# Shaping a Minibinder Against a Yippee-like Protein

The target was a yippee-like protein from tortoises (Testudinidae), or possibly one domain of it. Its binding site consisted of strands and adjoining loops beside a short helix, with both hydrophobic and charged side chains.

Target sequence: MVRLSKPKTFQAYLDNCHRRYSCVHCRAHLANHDDLISKSFQGSQGRAYLFNSVVNVGCGPAEERVLLTGLHAVSDIHCESCKTTLGWKYEQAFESSQKYKEGKYIIELSHMIKDNGWD

Starting binder: GLSRRERLMAELEAMFDRFIERVREKIREGDLEEAIRIQREAKERLLRRVREADLGIDEFELIEYFDHKAMGQVPFRRIHR

Structure prediction before any mutation:
Amino acid sequence: MVRLSKPKTFQAYLDNCHRRYSCVHCRAHLANHDDLISKSFQGSQGRAYLFNSVVNVGCGPAEERVLLTGLHAVSDIHCESCKTTLGWKYEQAFESSQKYKEGKYIIELSHMIKDNGWD
Amino acid sequence: GLSRRERLMAELEAMFDRFIERVREKIREGDLEEAIRIQREAKERLLRRVREADLGIDEFELIEYFDHKAMGQVPFRRIHR
Repeated sequence: MVRLSKPKTFQAYLDNCHRRYSCVHCRAHLANHDDLISKSFQGSQGRAYLFNSVVNVGCGPAEERVLLTGLHAVSDIHCESCKTTLGWKYEQAFESSQKYKEGKYIIELSHMIKDNGWD
Repeated sequence: GLSRRERLMAELEAMFDRFIERVREKIREGDLEEAIRIQREAKERLLRRVREADLGIDEFELIEYFDHKAMGQVPFRRIHR
């Protein structure tokens, strides 16, 4: 049986996903639709999605920011393959009502494309 | 012309801009406790205004919209872990 994997151009592949999000710039895989927590976030260029986990994403240093929902520690995130900015990661939320975001990733929709894998 | 929803959003944006300016001032002064008090007051006032308008605005989405705007406008404060 011939393997159908492509030559590696980034660290991780989500080839077993039915619905996948990829970097709009370099097409690196970013997230499985099954890890989507919420579509209700907003970014500077429109909608942003909250994901439970992502791949091929690097984080900058964590910094505190006073948001309308309280103090948060966040890191900017970028595509590890092409270095384009993607959004941010919630490292810590100091208000109890916001704890559900801790460890989760925001990717702005303008930085990704929907890539529904085969199946 | 501007709809009632559009006029409300303009009002909320102005309230948010004042919140941002006040928080930035307190952060520059090193007064994190007052910045948090201002944040809590601003959130309460924004939500109260939305509820009074009763225009079907989703409060969760509105708050997340403004949280993202705040992400790009408040002074960064480096943390040590």

The 81-residue binder had three helices and a short strand. Each design was made from the current lead, the best sequence up to that point, and compared with it. All structures were modelled, and every verdict on binding came from a prediction of the interface, not a measurement.

## Design 1

Two binder substitutions were combined: phenylalanine 60 to leucine and methionine 71 to glutamate. Phe60 had only grazed target Ser40 and its surroundings, whereas Met71 lay against target Arg65, Leu67, Val74 and Trp88. Predicted affinity fell steeply, and no reliable complex emerged. A charge in that largely hydrophobic patch was the likelier cause, although the substitutions were not separated.

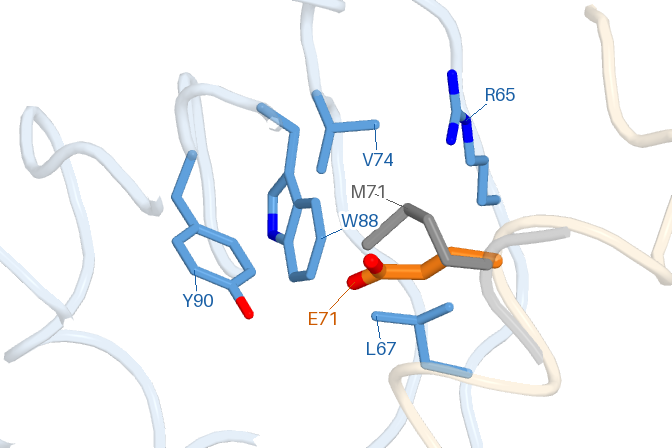
Methionine 71 to glutamate, overlaid on the earlier pose near target Arg65, Leu67, Val74 and Trp88, with the old side chain gray, the new one orange and target residues blue. These views use one predicted model apiece and draw its polar contacts as dashes; the text counts only contacts that most of the models share.

## Design 2

The substitution was glutamate 64 to glycine, in the binder's third helix. The glutamate had lightly touched target Ser40, Phe41, Tyr100 and Lys101. The calculation disfavored the change. Glycine kept only a faint contact with Ser40, and probably both loosened the helix and removed a useful negative charge near Lys101.

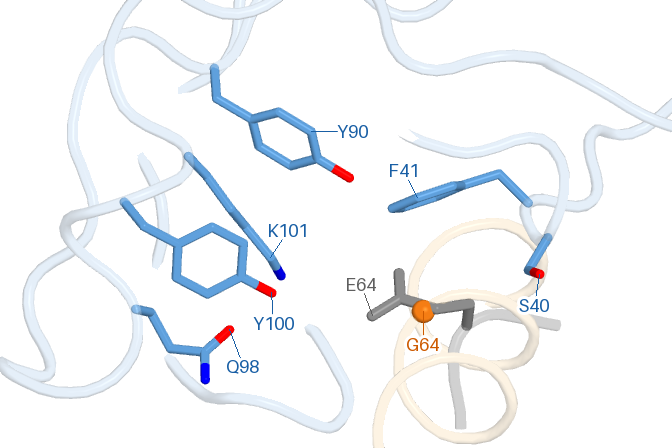
Glutamate 64 to glycine, with target Ser40, Phe41, Tyr100 and Lys101.

## Design 3

The same helix received glutamate 61 to aspartate and histidine 68 to leucine. Glu61 had brushed target Ser40, while His68 contacted target Gln42 and Trp88 and hydrogen-bonded to the Gln42 backbone. Predicted affinity was essentially unchanged, and the lead was retained. Asp61 made no lasting contact, but the new leucine rested on target Phe41 and Trp88, perhaps offsetting the lost hydrogen bond.

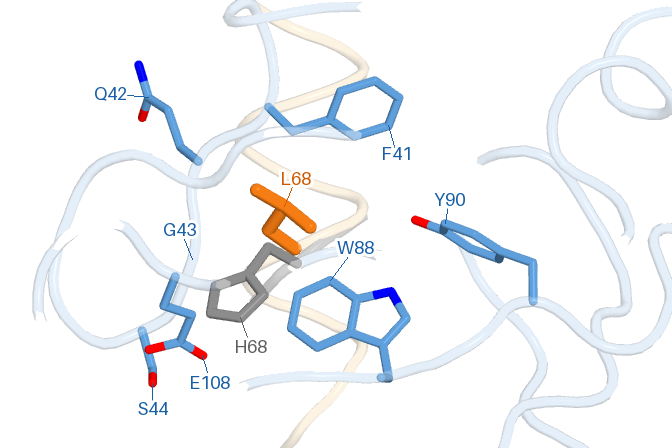
Histidine 68 to leucine, with target Phe41, Gln42 and Trp88.

## Design 4

Here the binder's aspartate 67 was changed to proline. Asp67 had nestled against target Leu67 and Thr69, hydrogen-bonded to the backbone of Leu68 and Thr69 and to the Thr69 side chain, and formed a salt bridge with Lys101. The substitution was predicted to weaken binding greatly, leaving no dependable pose. Proline could not supply those polar interactions and may also have distorted the helix.

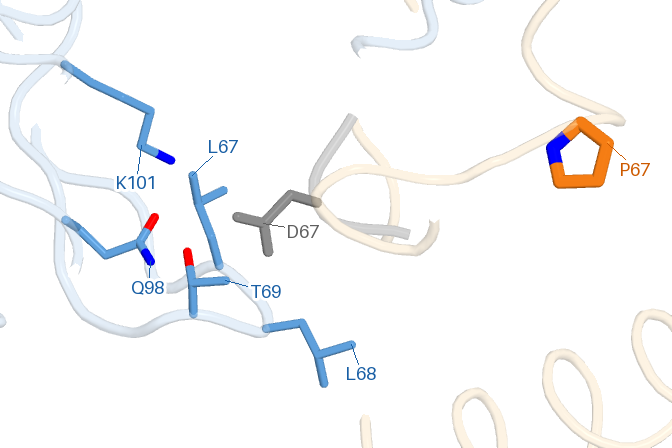
Aspartate 67 to proline, overlaid on the earlier pose beside target Leu67, Leu68, Thr69 and Lys101.

## Design 5

This design paired phenylalanine 19 to tyrosine with aspartate 67 to arginine. Phe19, in the first helix, had touched target Leu68, and Asp67 bonded to the loop carrying that leucine. The pair was strongly disfavored by the calculation, which could not place the binder with confidence. Arginine presumably suited neither the loop's backbone amides nor the positive target Lys101, though the tyrosine may have contributed.

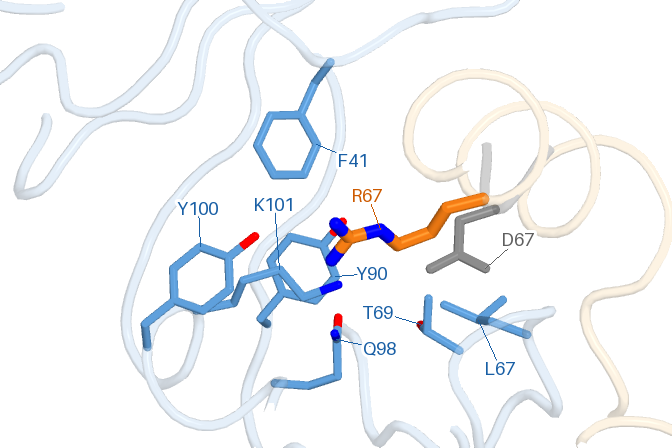
Aspartate 67 to arginine, overlaid on the earlier pose near target Leu67, Thr69 and Lys101.

## Design 6

The substitutions were phenylalanine 66 to leucine and arginine 81 to glutamine. Phe66 had pressed against target Leu68, while the terminal Arg81 had no steady partner. Predicted affinity fell. Leu66 still reached target Leu68, Gln81 remained free, and binder Phe16 and Ile27 gained contacts with target Leu68 and Val66, respectively. The smaller side chain at 66 may have filled the space less well.

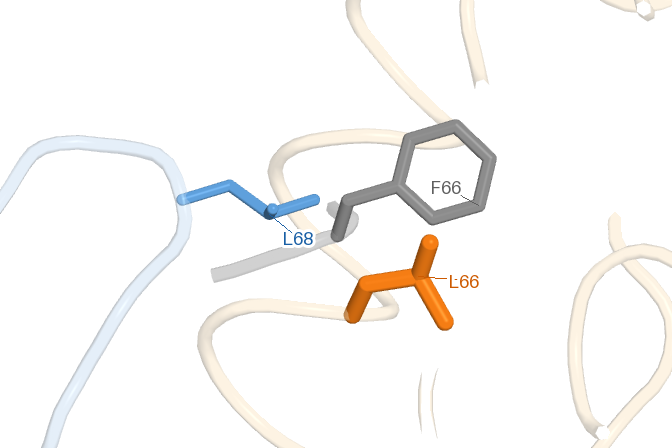
Phenylalanine 66 to leucine, with target Leu68.

## Design 7

Glutamate 64 to tyrosine was tested with arginine 78 to glutamate. Binder Glu64 had sat loosely near target Phe41 and Lys101, and Arg78, on the binder's strand, skimmed target Pro61 and Glu63. Together they were predicted to weaken binding. Tyr64 leaned on target Phe41 and Lys101 and hydrogen-bonded to Gln98 and Tyr100, but Glu78 lay close to target Glu63. Repulsion there, or the charge lost at 64, may have outweighed the new contacts.

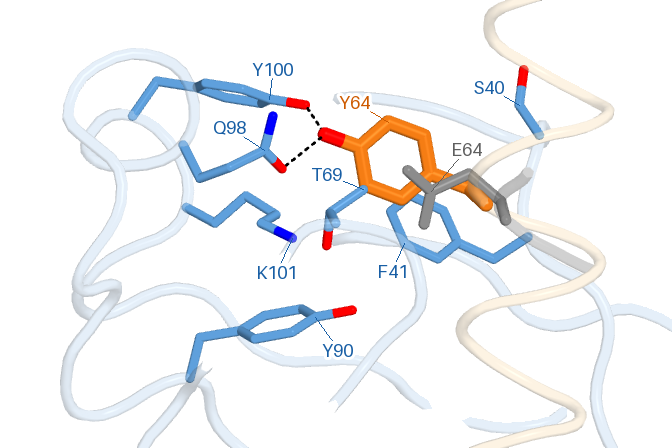
Glutamate 64 to tyrosine, with target Phe41, Gln98, Tyr100 and Lys101.

## Design 8

A single substitution, aspartate 67 to isoleucine, replaced the binder residue bonded to target Leu68, Thr69 and Lys101. Predicted affinity dropped sharply, and no credible complex was found. Isoleucine lacks proline's backbone restriction, so the similar result pointed to the missing carboxylate as the shared problem.

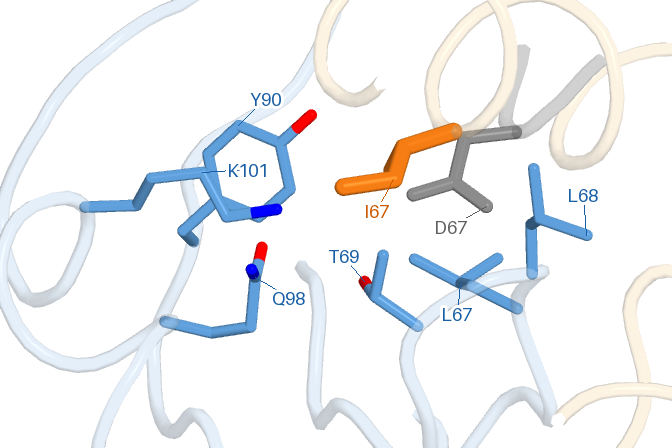
Aspartate 67 to isoleucine, with target Leu67, Leu68, Thr69 and Lys101.

## Design 9

The binder received arginine 5 to glutamate in its first helix and proline 75 to valine in the loop before its strand. Neither original residue had a persistent target contact. The calculation strongly favored this design, which became the current lead.

Glu5 stayed clear of the target, but Val75 settled against target Glu63 and Arg65, and binder Val74 gained a backbone hydrogen bond with target Val66. Binder Ala35 and Glu61 also made new contacts, while Ala70 left target Leu67 and Asp67 lost its salt bridge. Valine suits an extended backbone and may have let the loop pair with the target's strand, although an effect of Glu5 could not be excluded.

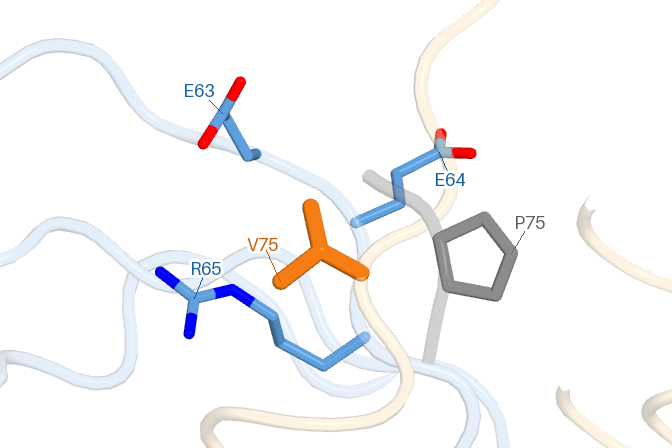
Proline 75 to valine, with target Glu63, Glu64 and Arg65.

## Design 10

Phenylalanine 66 to valine and arginine 78 to histidine were introduced together. In the current lead, Phe66 met target Leu68 and Arg78 had no stable contact. They were predicted to weaken binding severely, and the pose became uncertain. Valine, shorter than the leucine tried earlier and less suited to a helix, probably left a gap beside Leu68; the histidine's share was unknown.

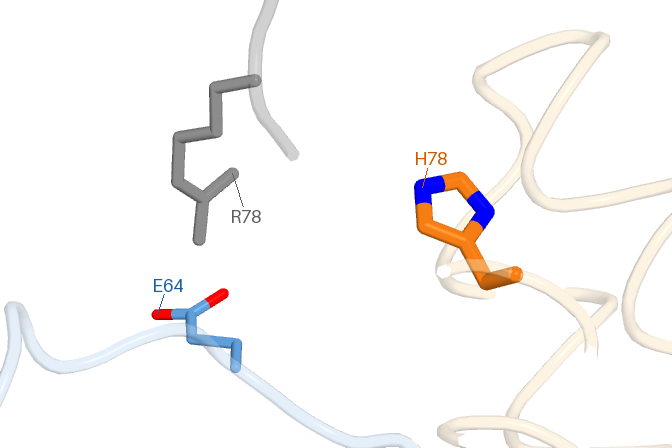
Arginine 78 to histidine, overlaid on the earlier pose near target Glu64.

## Design 11

This design carried methionine 71 to serine and valine 74 to aspartate. Met71 had covered the target patch around Leu67 and Trp88, and binder Val74 lay along target Arg65 and Val66, with a backbone bond to the latter. A large fall in predicted affinity followed, with no trustworthy pose. Both substitutions removed hydrophobic surface, and either could have been responsible.

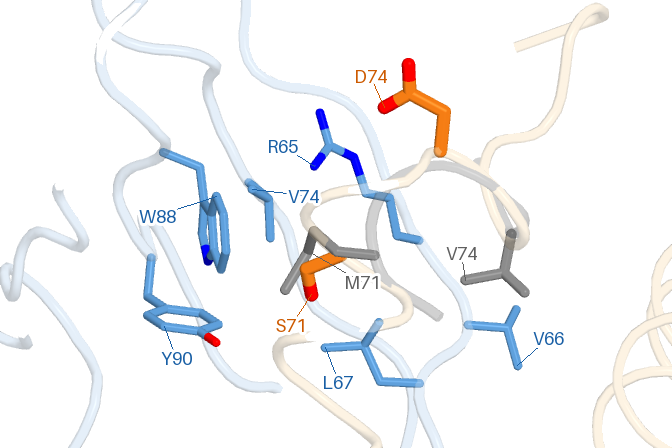
Methionine 71 to serine and valine 74 to aspartate, with target Arg65, Val66, Leu67 and Trp88.

## Design 12

In the binder's second helix, leucine 46 was changed to histidine. The leucine had only just reached target Leu68. This substitution was disfavored by the calculation. His46 contacted Leu68 more fully and the Asp67 salt bridge returned, but binder Ala35, Asp67 and Val74 lost packing against target Val66, Leu68 and Arg65, respectively. A polar ring may have disturbed the hydrophobic arrangement around Leu68.

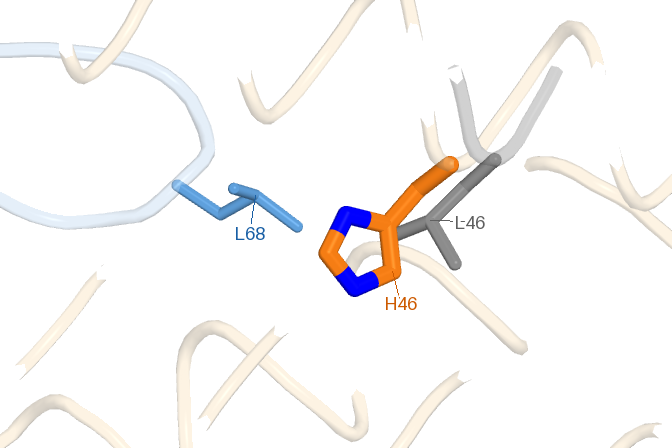
Leucine 46 to histidine, with target Leu68.

## Design 13

Neighboring binder residues were altered: aspartate 67 to glutamine and histidine 68 to isoleucine. Asp67 had hydrogen-bonded to target Leu68 and Thr69, and His68 rested on target Trp88. Predicted affinity fell markedly, and no convincing complex formed. Because leucine had been tolerated at 68, suspicion rested mainly on glutamine, which is longer than aspartate and uncharged.

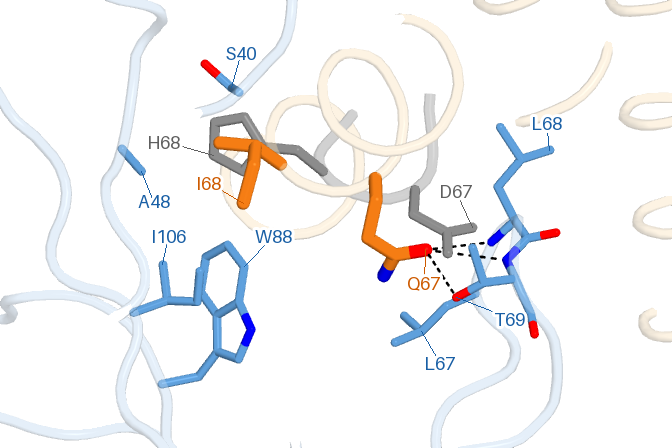
Aspartate 67 to glutamine and histidine 68 to isoleucine, with target Leu67, Leu68, Thr69 and Trp88.

## Design 14

Aspartate 67 to phenylalanine was combined with valine 75 to histidine. Asp67 had gripped the target loop from Leu67 to Thr69, while Val75 touched target Glu63 and Arg65. The calculation heavily disfavored the pair and gave no reliable placement. A phenyl ring cannot reproduce the aspartate's hydrogen bonds, which may have been explanation enough, so little was learned about His75.

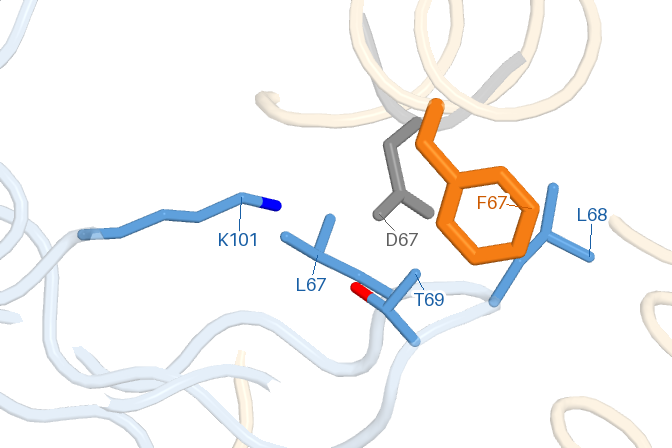
Aspartate 67 to phenylalanine, overlaid on the earlier pose beside target Leu67, Leu68, Thr69 and Lys101.

## Design 15

The substitution was glutamine 73 to valine, at a binder loop position with no steady target contact. It was predicted to strengthen binding, and the design became the current lead, keeping Glu5 and Val75. Val73 also stayed off the target, and binder Met71 lost its backbone hydrogen bond to target Arg65. The contacts did not explain the gain; valine may have restrained the loop.

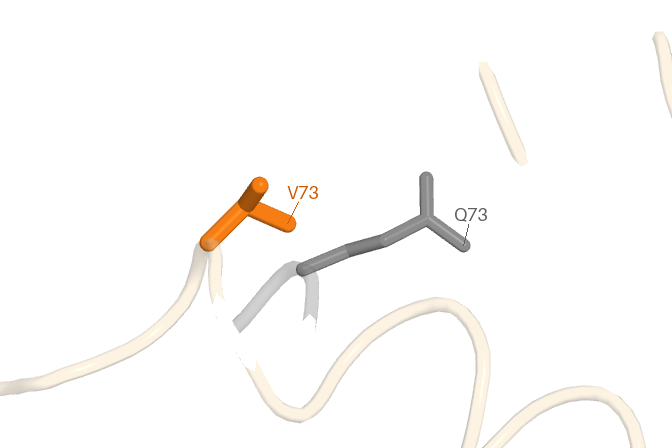
Glutamine 73 to valine, with no target residue near enough to be drawn.

## Design 16

The binder received phenylalanine 60 to methionine and isoleucine 79 to leucine. In the current lead, Phe60 lay on target Ser40 and Phe41, while Ile79 contacted target Ala62 and Glu64 and made a backbone bond with Ala62. Predicted affinity declined steeply. Neither replacement held a steady contact, and binder Glu64 lost a salt bridge with target Lys101. Both the aromatic ring and isoleucine's preference for extended structure may have mattered.

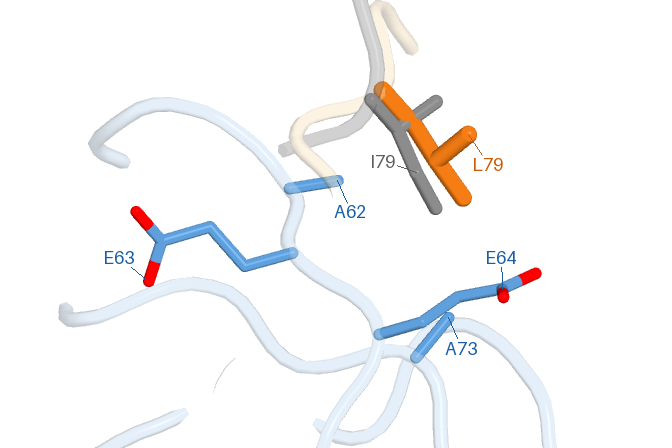
Isoleucine 79 to leucine, with target Ala62, Glu63 and Glu64.

## Design 17

Phenylalanine 66 to aspartate was tested alone, at the binder position facing target Leu68. It was predicted to weaken binding drastically, and no secure pose remained. A short, charged side chain was presumably a poor partner for leucine, consistent with the earlier losses when this ring was replaced.

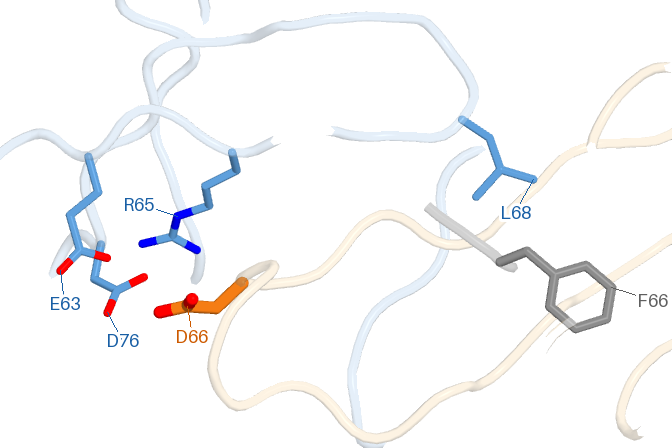
Phenylalanine 66 to aspartate, overlaid on the earlier pose, with target Glu63, Arg65, Leu68 and Asp76.

## Design 18

Glutamine 39 to arginine was paired with phenylalanine 60 to methionine. Gln39 had lain along target Val66, Leu67 and Leu68, hydrogen-bonding to the Val66 backbone, and Phe60 touched target Ser40 and Phe41. The design was strongly disfavored by the calculation.

Arg39 extended to target Gly70 and bonded to the Leu68 backbone instead, while Met60 again lacked a steady contact. Despite some gains elsewhere, binder Ile27 and Leu32 lost their contacts with target Val66 and Leu71, and Arg40 lost its salt bridge to target Glu95. Met60 was shared with Design 16, so arginine could not be blamed alone.

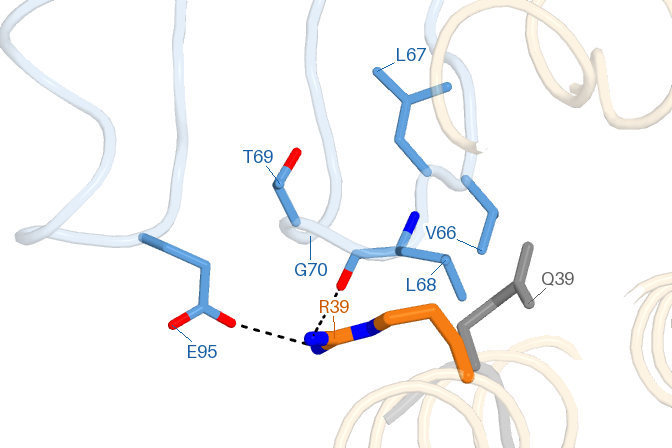
Glutamine 39 to arginine, with target Val66, Leu67, Leu68, Gly70 and Glu95.

## What the target wants from a binder

Design 15 was the best overall, with a confidently modelled interface and much higher predicted affinity than the starting binder. It carried arginine 5 to glutamate, glutamine 73 to valine and proline 75 to valine.

Final binder: GLSREERLMAELEAMFDRFIERVREKIREGDLEEAIRIQREAKERLLRRVREADLGIDEFELIEYFDHKAMGVVVFRRIHR

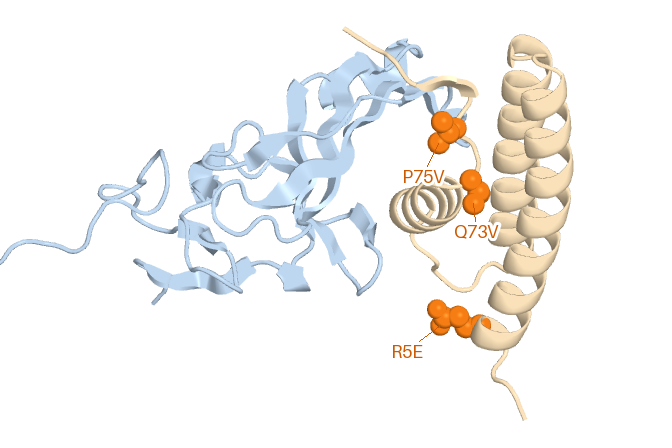
The final complex, with the target pale blue, the binder pale orange and side chains differing from the start as orange spheres.

The predictions favored a short carboxylate at binder position 67, hydrogen-bonding to the target loop at Leu68 and Thr69; every design that replaced it lost its pose. They also favored hydrophobic cover on either side: a large ring at binder 66 against target Leu68, and methionine at 71 over target Leu67 and Trp88. Evidence from paired substitutions supported keeping phenylalanine at 60, beside target Phe41.

Along the target stretch from Ala62 to Val66, the preferred binder had valines at 73 to 75 and isoleucine at 79, with backbone bonds from positions 74, 76, 77 and 79. Its charges complemented the target's, with binder Glu64 opposite Lys101, and binder Arg40, Arg77 and Arg78 opposite Glu95, Glu64 and Glu63.

The predictions argued against small or polar replacements at the hydrophobic contacts and glycine at binder 64, and less certainly against proline at 75 or an acid facing target Glu63. Added contacts alone were a poor guide, since several designs gained them while predicted affinity fell.